Side-chain substitutions in a minibinder against an ankyrin repeat protein

The target is an ankyrin repeat domain-containing protein from Bacteroidota: MHCLTDYDVKLLVALNESLKGNRKFTDIFMKDGYPELAALSAAIHSDTEALDWLLKNGYPEFAVLSNAIDNEPNAILWLKKYKLDFLSTFAAACRKEDAAIKWFAERDLRVFILLIRTIHDILLHQSWDSSDIHKRRRS

The starting binder has 93 residues: MKYTPEEFGIDLSDFSEEAQELIREFFKVLRKAEQNEELIAELKELLEEAEEYAEKSDDDEAAAWLLAIFRNGIELAEFSHEMEERYGIKNEN

A model of the two together, with the target as the first chain:
Amino acid sequence: MHCLTDYDVKLLVALNESLKGNRKFTDIFMKDGYPELAALSAAIHSDTEALDWLLKNGYPEFAVLSNAIDNEPNAILWLKKYKLDFLSTFAAACRKEDAAIKWFAERDLRVFILLIRTIHDILLHQSWDSSDIHKRRRS
Amino acid sequence: MKYTPEEFGIDLSDFSEEAQELIREFFKVLRKAEQNEELIAELKELLEEAEEYAEKSDDDEAAAWLLAIFRNGIELAEFSHEMEERYGIKNEN
Repeated sequence: MHCLTDYDVKLLVALNESLKGNRKFTDIFMKDGYPELAALSAAIHSDTEALDWLLKNGYPEFAVLSNAIDNEPNAILWLKKYKLDFLSTFAAACRKEDAAIKWFAERDLRVFILLIRTIHDILLHQSWDSSDIHKRRRS
Repeated sequence: MKYTPEEFGIDLSDFSEEAQELIREFFKVLRKAEQNEELIAELKELLEEAEEYAEKSDDDEAAAWLLAIFRNGIELAEFSHEMEERYGIKNEN
């Protein structure tokens, strides 16, 4: 099973830049043989084609991670069921759960802290722009 | 002091001499900024210098990495002080 800890720090720094919208690093992932990182970045930005690509190309852990970051209950349960504790804690930290954030800070997991901050900002903007109330019902 | 180019996964030899000088100065200040939050402003000035360098560089990929390193280093310094302030985490480095 794949995990974010499988990647060199440089690639995780590049992922952070791609998440911030720096397309040069998205292009670097495609050039250098890391299409799954490009797809994860896009999936976190709600690109459903990228999510489908992750599922179909052997990266279900990253597709589920993206959904768990978005607080999908079945994705959160899936990560726990398969004992993907790092990814489960990472997703919780992105959702601003204090215990998860402290877990990374106490372990000085610097590059992951950067990713967590960037992804939380993405979630904040998505929540503001895209109310689930509007999509499910008008109440 | 743990802020080194190696922690960002970079090899200085992949950069021009001008970029290497910027990187060395950035990490020199970054290590001090861990103990002195006021030095984050100096890091941001170095980022502006790196941005000017990147606009003129003919090596787009190296320039992109240079900016990524500086931006992420500044964020780490800011987060370190935020964690100390919010959660009382005061560990060295």

The site is mostly helical and spans two stretches of the target, V9 to K31 and D98 to R117. Nonpolar target residues such as F25, I28 and L114 lie among charged ones, and binder helix 3 supplies most of the starting contacts. All structures and binding effects here are computed, not measured.

The first design, D60→P/N91→Y, is predicted to stabilize the complex greatly. In helix 3, binder D60 only grazes target K24, and proline makes no lasting contact. Binder loop residue N91 has no steady partner, whereas tyrosine hydrogen bonds to the backbone of target A105 and rests against D108 and R110. That added reach plausibly explains the gain, though the two substitutions arrive together. Both are carried forward in the running best.

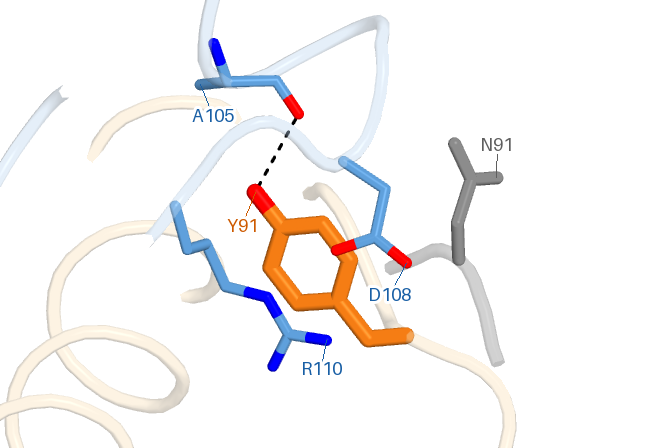
N91→Y beside target A105, D108 and R110, with the old binder laid onto the new pose, the old side chain gray, the new orange and target residues blue. Dashes in these pictures mark polar contacts in a single prediction; the text goes by what most predictions agree on, which may be fewer bonds.

If S80→L is made, binding is expected to be far poorer. The serine, in helix 3, hydrogen bonds to target R110, while leucine only brushes target D108. The position appears to suit a small polar side chain.

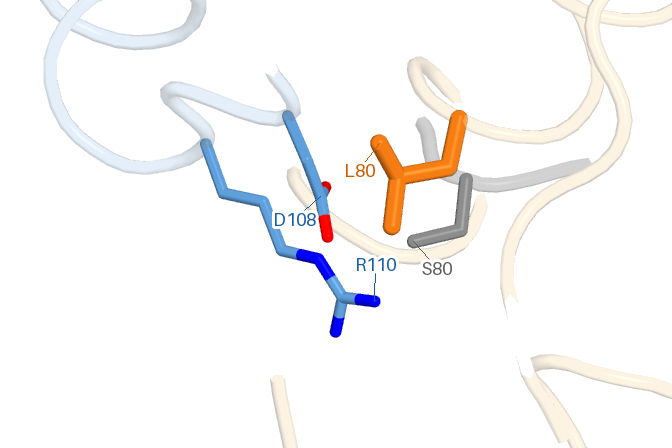
S80→L beside target D108 and R110.

For the F8→M/A68→K variant, predicted affinity falls sharply. In the running best, loop residue F8 touches target V9 and shares a backbone hydrogen bond with K10, while A68 of helix 3 sits against target E17 and F25. The variant cannot be placed reliably on the target, so crowding by lysine is only a conjecture.

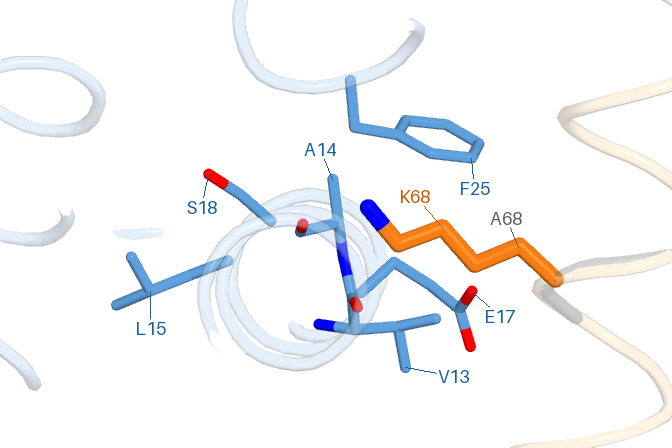
A68→K laid onto the earlier pose, near target V13, E17 and F25.

The A64→G/L76→Y change seems to hurt modelled binding badly. In helix 3, glycine gives up most of alanine's contact with target F25. Tyrosine keeps leucine's contacts with target R110 and L114 and adds a hydrogen bond to D108, but binder M1 and F8 lose contacts. A more flexible helix or the larger ring could be responsible.

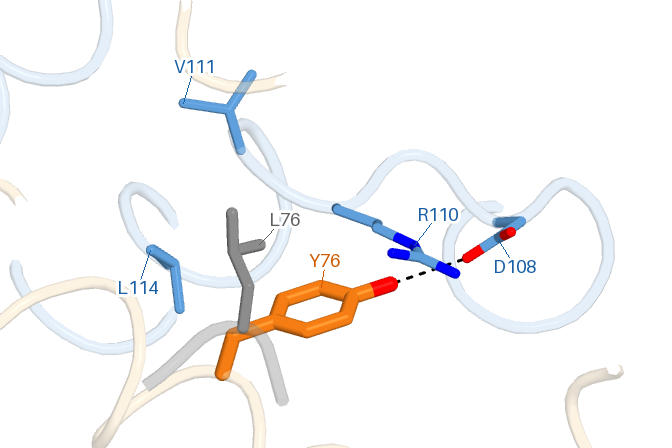
L76→Y among target D108, R110, V111 and L114.

The predicted outcome of R71→K/Y91→E is a much less stable complex. Binder R71, in helix 3, has only a glancing contact with target E17 to lose. Glutamate at 91 forfeits the tyrosine's hold on target A105, D108 and R110, which looks the greater cost.

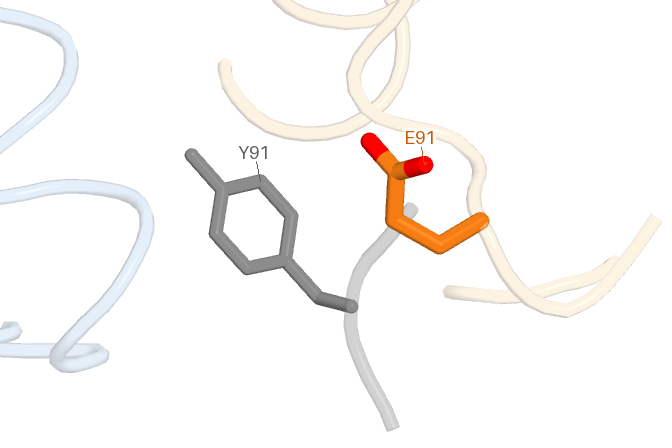
Y91→E, with the old binder laid onto the new pose.

With M1→K/F8→Y, binding is expected to be poorer. The binder's first residue loses its backbone hydrogen bond to target D108, and Y8 only skims target V9 and K10, which F8 engages. Salt bridges from binder E34 and E61 also vanish, suggesting that changes in this loop spread across the interface.

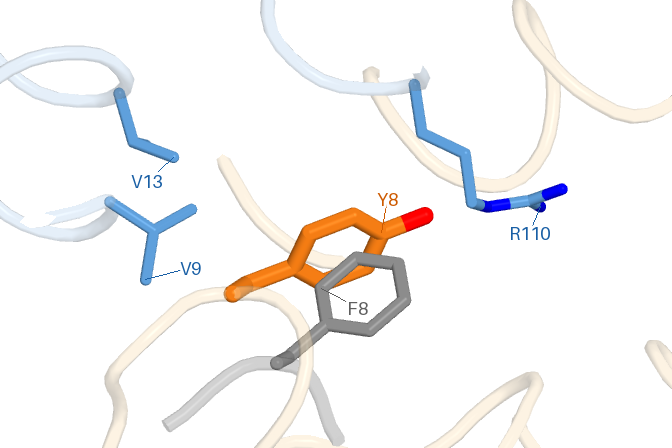
F8→Y near target V9, V13 and R110, with the old binder laid onto the new pose.

For E75→W/F79→Y, both in helix 3, computed affinity falls. Tryptophan lies against target K20 and L114 but cannot replace glutamate's salt bridge to K20. Tyrosine keeps target I113 and R117 but loses R110, and binder E82 no longer pairs with target R117. Either substitution may be at fault.

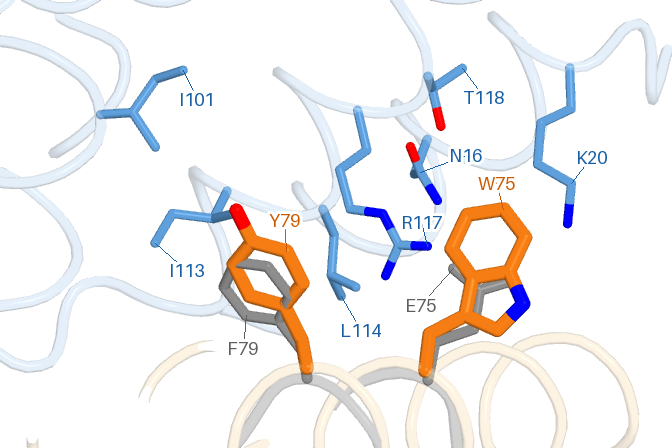
E75→W/F79→Y among target K20, I113, L114 and R117.

The A68→F change is predicted to hurt greatly. Alanine fits against target E17 and F25, whereas phenylalanine meets V13 and E17, and binder M1, Y3 and F8 lose hydrogen bonds. As the earlier lysine also suggests, there seems to be little room here.

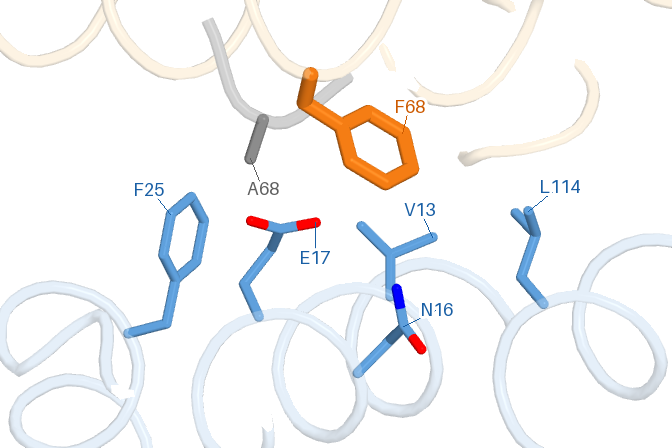
A68→F near target V13, E17 and F25.

E61→D/E75→R leaves the modelled complex about as stable as before. In helix 3, aspartate retains the contact with target I28 and the salt bridge to K31, and no longer sits close to the like-charged target D32. Arginine keeps target L114 but trades the K20 bridge for a positive neighbour, R117. The effects may be small or may cancel, and neither substitution is kept.

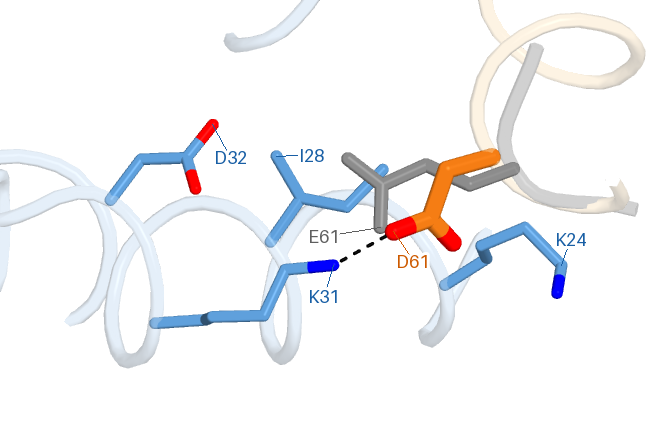
E61→D beside target K24, I28, K31 and D32.

If A64→I/W65→V is made, predicted binding is far poorer. Binder W65 spreads from helix 3 across target K10, A14, F25 and I28, while valine scarcely reaches F25. Isoleucine at 64 adds target K24 to its F25 contact, but this apparently cannot replace the broad indole ring.

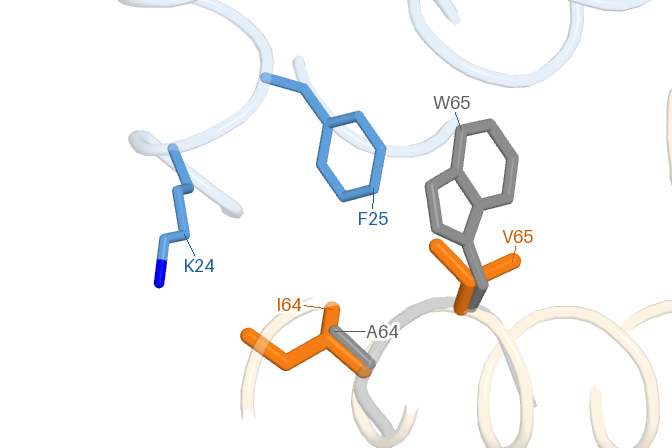
A64→I/W65→V beside target K24 and F25, with the old binder laid onto the new pose.

For the R71→K/Y91→G variant, computed affinity drops steeply. Neither new residue holds the target, and the tyrosine's contacts with target A105, D108 and R110 disappear again. That glycine and glutamate fare alike points to the missing ring, although both designs also carry R71→K.

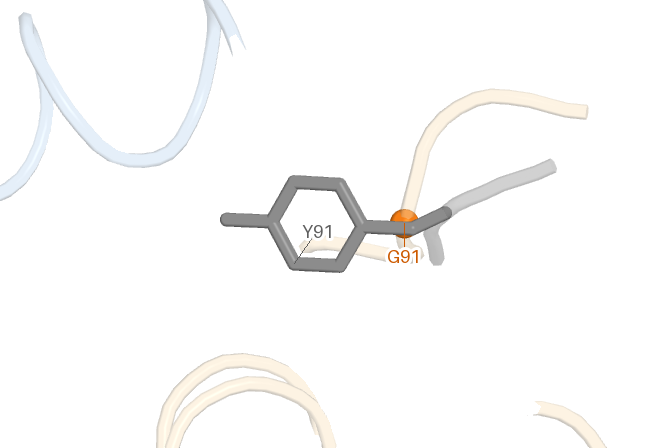
Y91→G, with the old binder laid onto the new pose.

The M1→Q/E34→K change seems to hurt predicted binding. Glutamine loses the backbone hydrogen bond to target D108. In helix 1, lysine removes the salt bridge to target R110 and only grazes D108. Repulsion from that arginine may contribute, as may the loosened binder terminus.

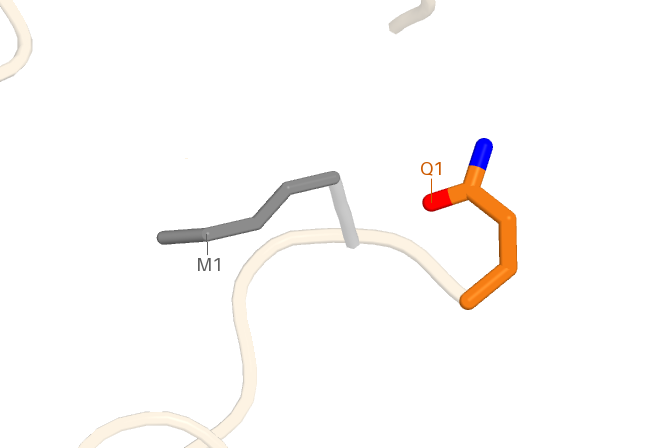
M1→Q, with the old binder laid onto the new pose.

The computed outcome of E34→Y/M83→S is essentially unchanged stability, and the running best stands. Tyrosine drops the bridge to target R110, and serine in helix 3 keeps little of methionine's contact with target A105. Binder E7 now pairs with target R110, perhaps compensating, but the contacts do not fully explain this tolerance.

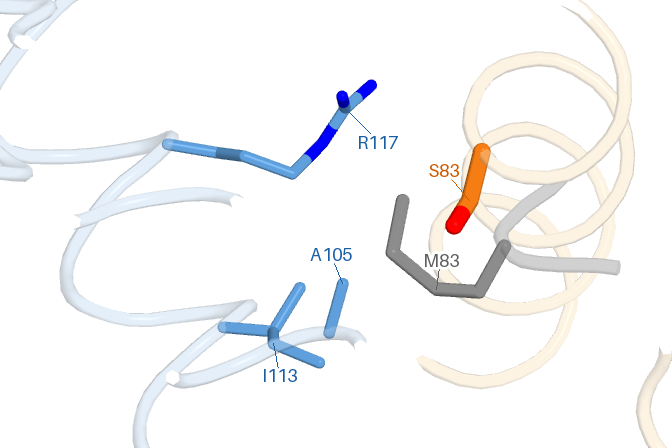
M83→S near target A105, I113 and R117.

With Y3→F/Y87→K, binding is expected to be much poorer. Without its hydroxyl, binder loop residue 3 touches target R110 but no longer hydrogen bonds to it. Y87, in helix 3, hydrogen bonds to target D98 and lies against D98, K102 and A105, and lysine keeps none of this. That loss looks larger, though it is not isolated.

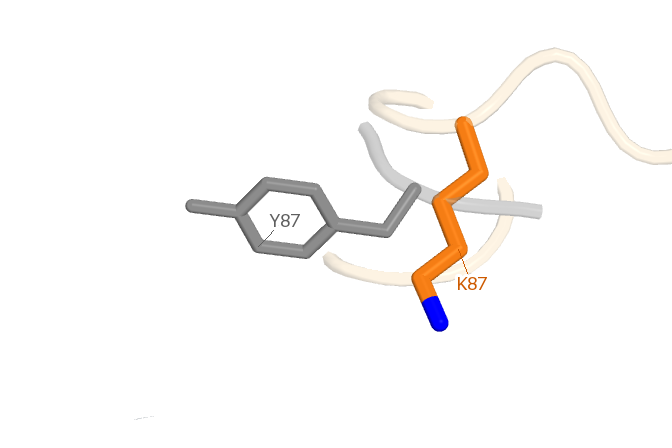
Y87→K, with the old binder laid onto the new pose.

For the F79→I variant, predicted affinity rises. Isoleucine preserves phenylalanine's contacts with target R110, I113 and R117 and adds L114, while binder E75 gains a salt bridge to target R117. Binder N72 also meets target L114 as binder L76 leaves it. A compact, branched side chain seems to fit better than a ring, and this design becomes the running best.

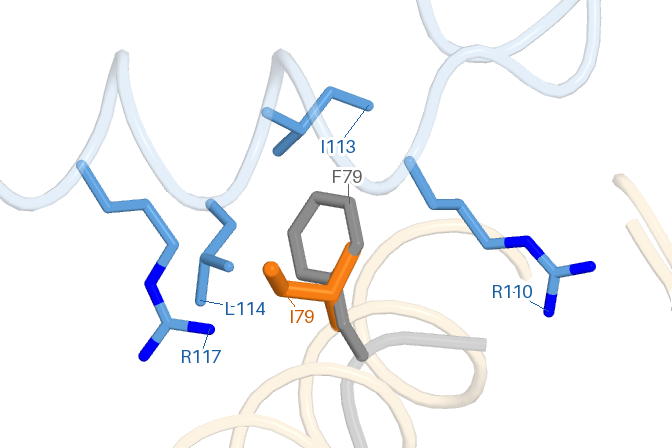
F79→I among target R110, I113, L114 and R117.

The P60→D change seems to do little to modelled binding and is not kept. The restored aspartate forms a salt bridge with target K24, which proline hardly reaches. Proline thus appears dispensable, supporting Y91 as the source of the first design's gain.

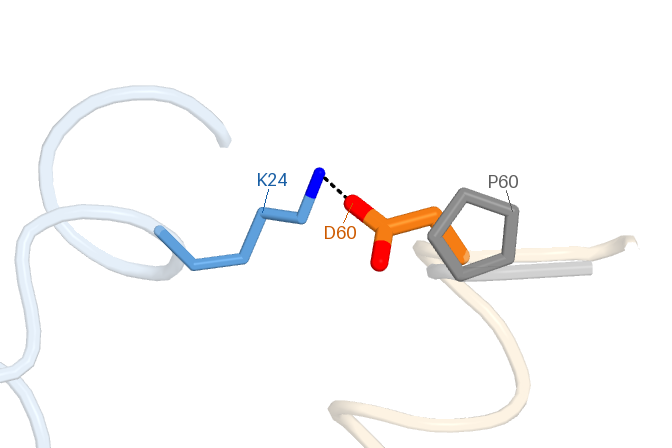
P60→D beside target K24.

E61→W/E75→L is predicted to leave the stability of the complex about the same, so the running best stays. Tryptophan gives up the bridge to target K31 and rests on K24 and I28. Leucine keeps target L114 but loses the bridges to K20 and R117. Nonpolar contact may offset the lost charge pairs.

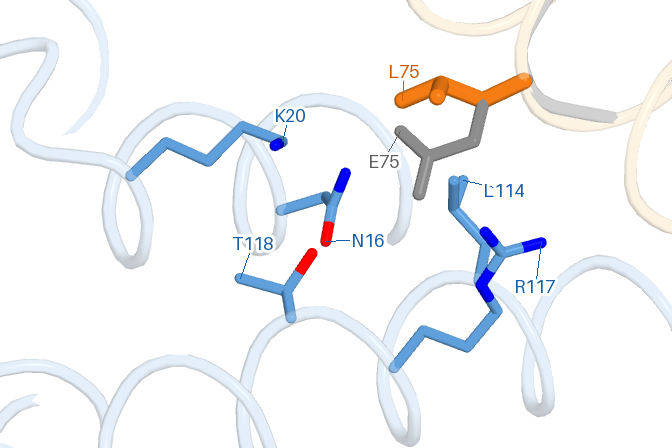
E75→L near target K20, L114 and R117.

If E34→R/M83→L is made, computed binding is poorer. Leucine retains methionine's contacts with target A105 and I113. Arginine pairs with target D108 but places a positive charge near R110, glutamate's former partner. Together with the lysine and tyrosine variants, this suggests that a positive charge at 34 costs more than losing the bridge.

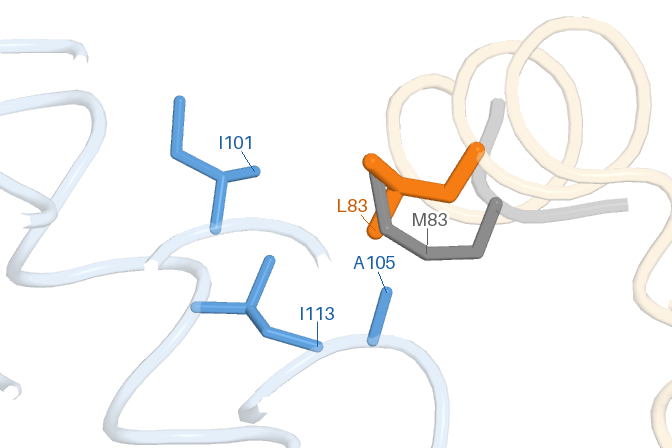
M83→L beside target I101, A105 and I113.

For the M1→Y/W65→D variant, predicted affinity falls far. Tyrosine keeps target V9, adds R110 and V111, and hydrogen bonds to the V111 backbone, while the bond to target D108 is lost. Aspartate pairs with target K24 but abandons the tryptophan's patch on K10, A14, F25 and I28. As with valine, losing the indole is the likelier cause.

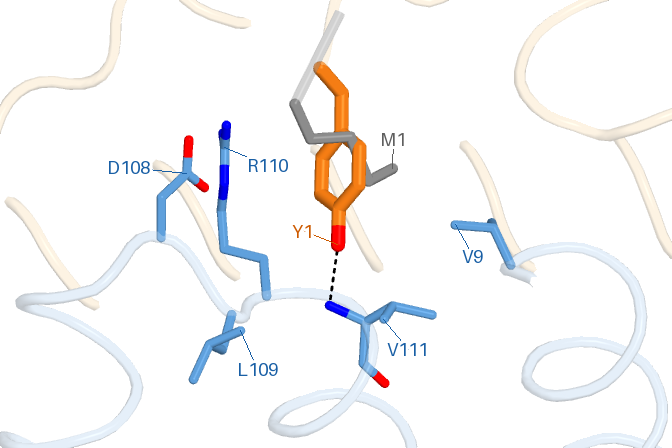
M1→Y near target V9, D108, R110 and V111.

The best design overall carries D60→P/F79→I/N91→Y and is predicted to bind far better than the start, with a confidently modelled interface: MKYTPEEFGIDLSDFSEEAQELIREFFKVLRKAEQNEELIAELKELLEEAEEYAEKSDDPEAAAWLLAIFRNGIELAEISHEMEERYGIKYEN

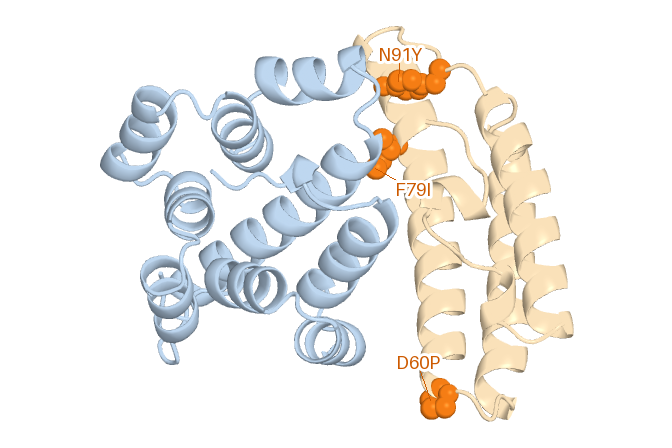
The final complex, with the target pale blue, the binder pale orange and side chains that differ from the start as orange spheres.

The predictions favor a binder with large aromatic side chains at separate points: W65 over target A14, F25 and I28, Y87 against target D98 and K102, and Y91 against target A105, D108 and R110. That evidence comes from paired substitutions. Single substitutions favor a small alanine at 68 beside target F25, a hydrogen-bonding serine at 80 for target R110, and isoleucine over phenylalanine at 79 against target I113 and L114.

Binder positions 60, 61, 75 and 83 accept at least some replacements with little predicted change, and a new salt bridge alone promises no gain. The predictions argue against bulk at 68 or 80 and against removing the aromatic anchors. More tentatively, they favor leaving binder M1, Y3 and F8 intact and keeping positive charge away from position 34, next to target R110.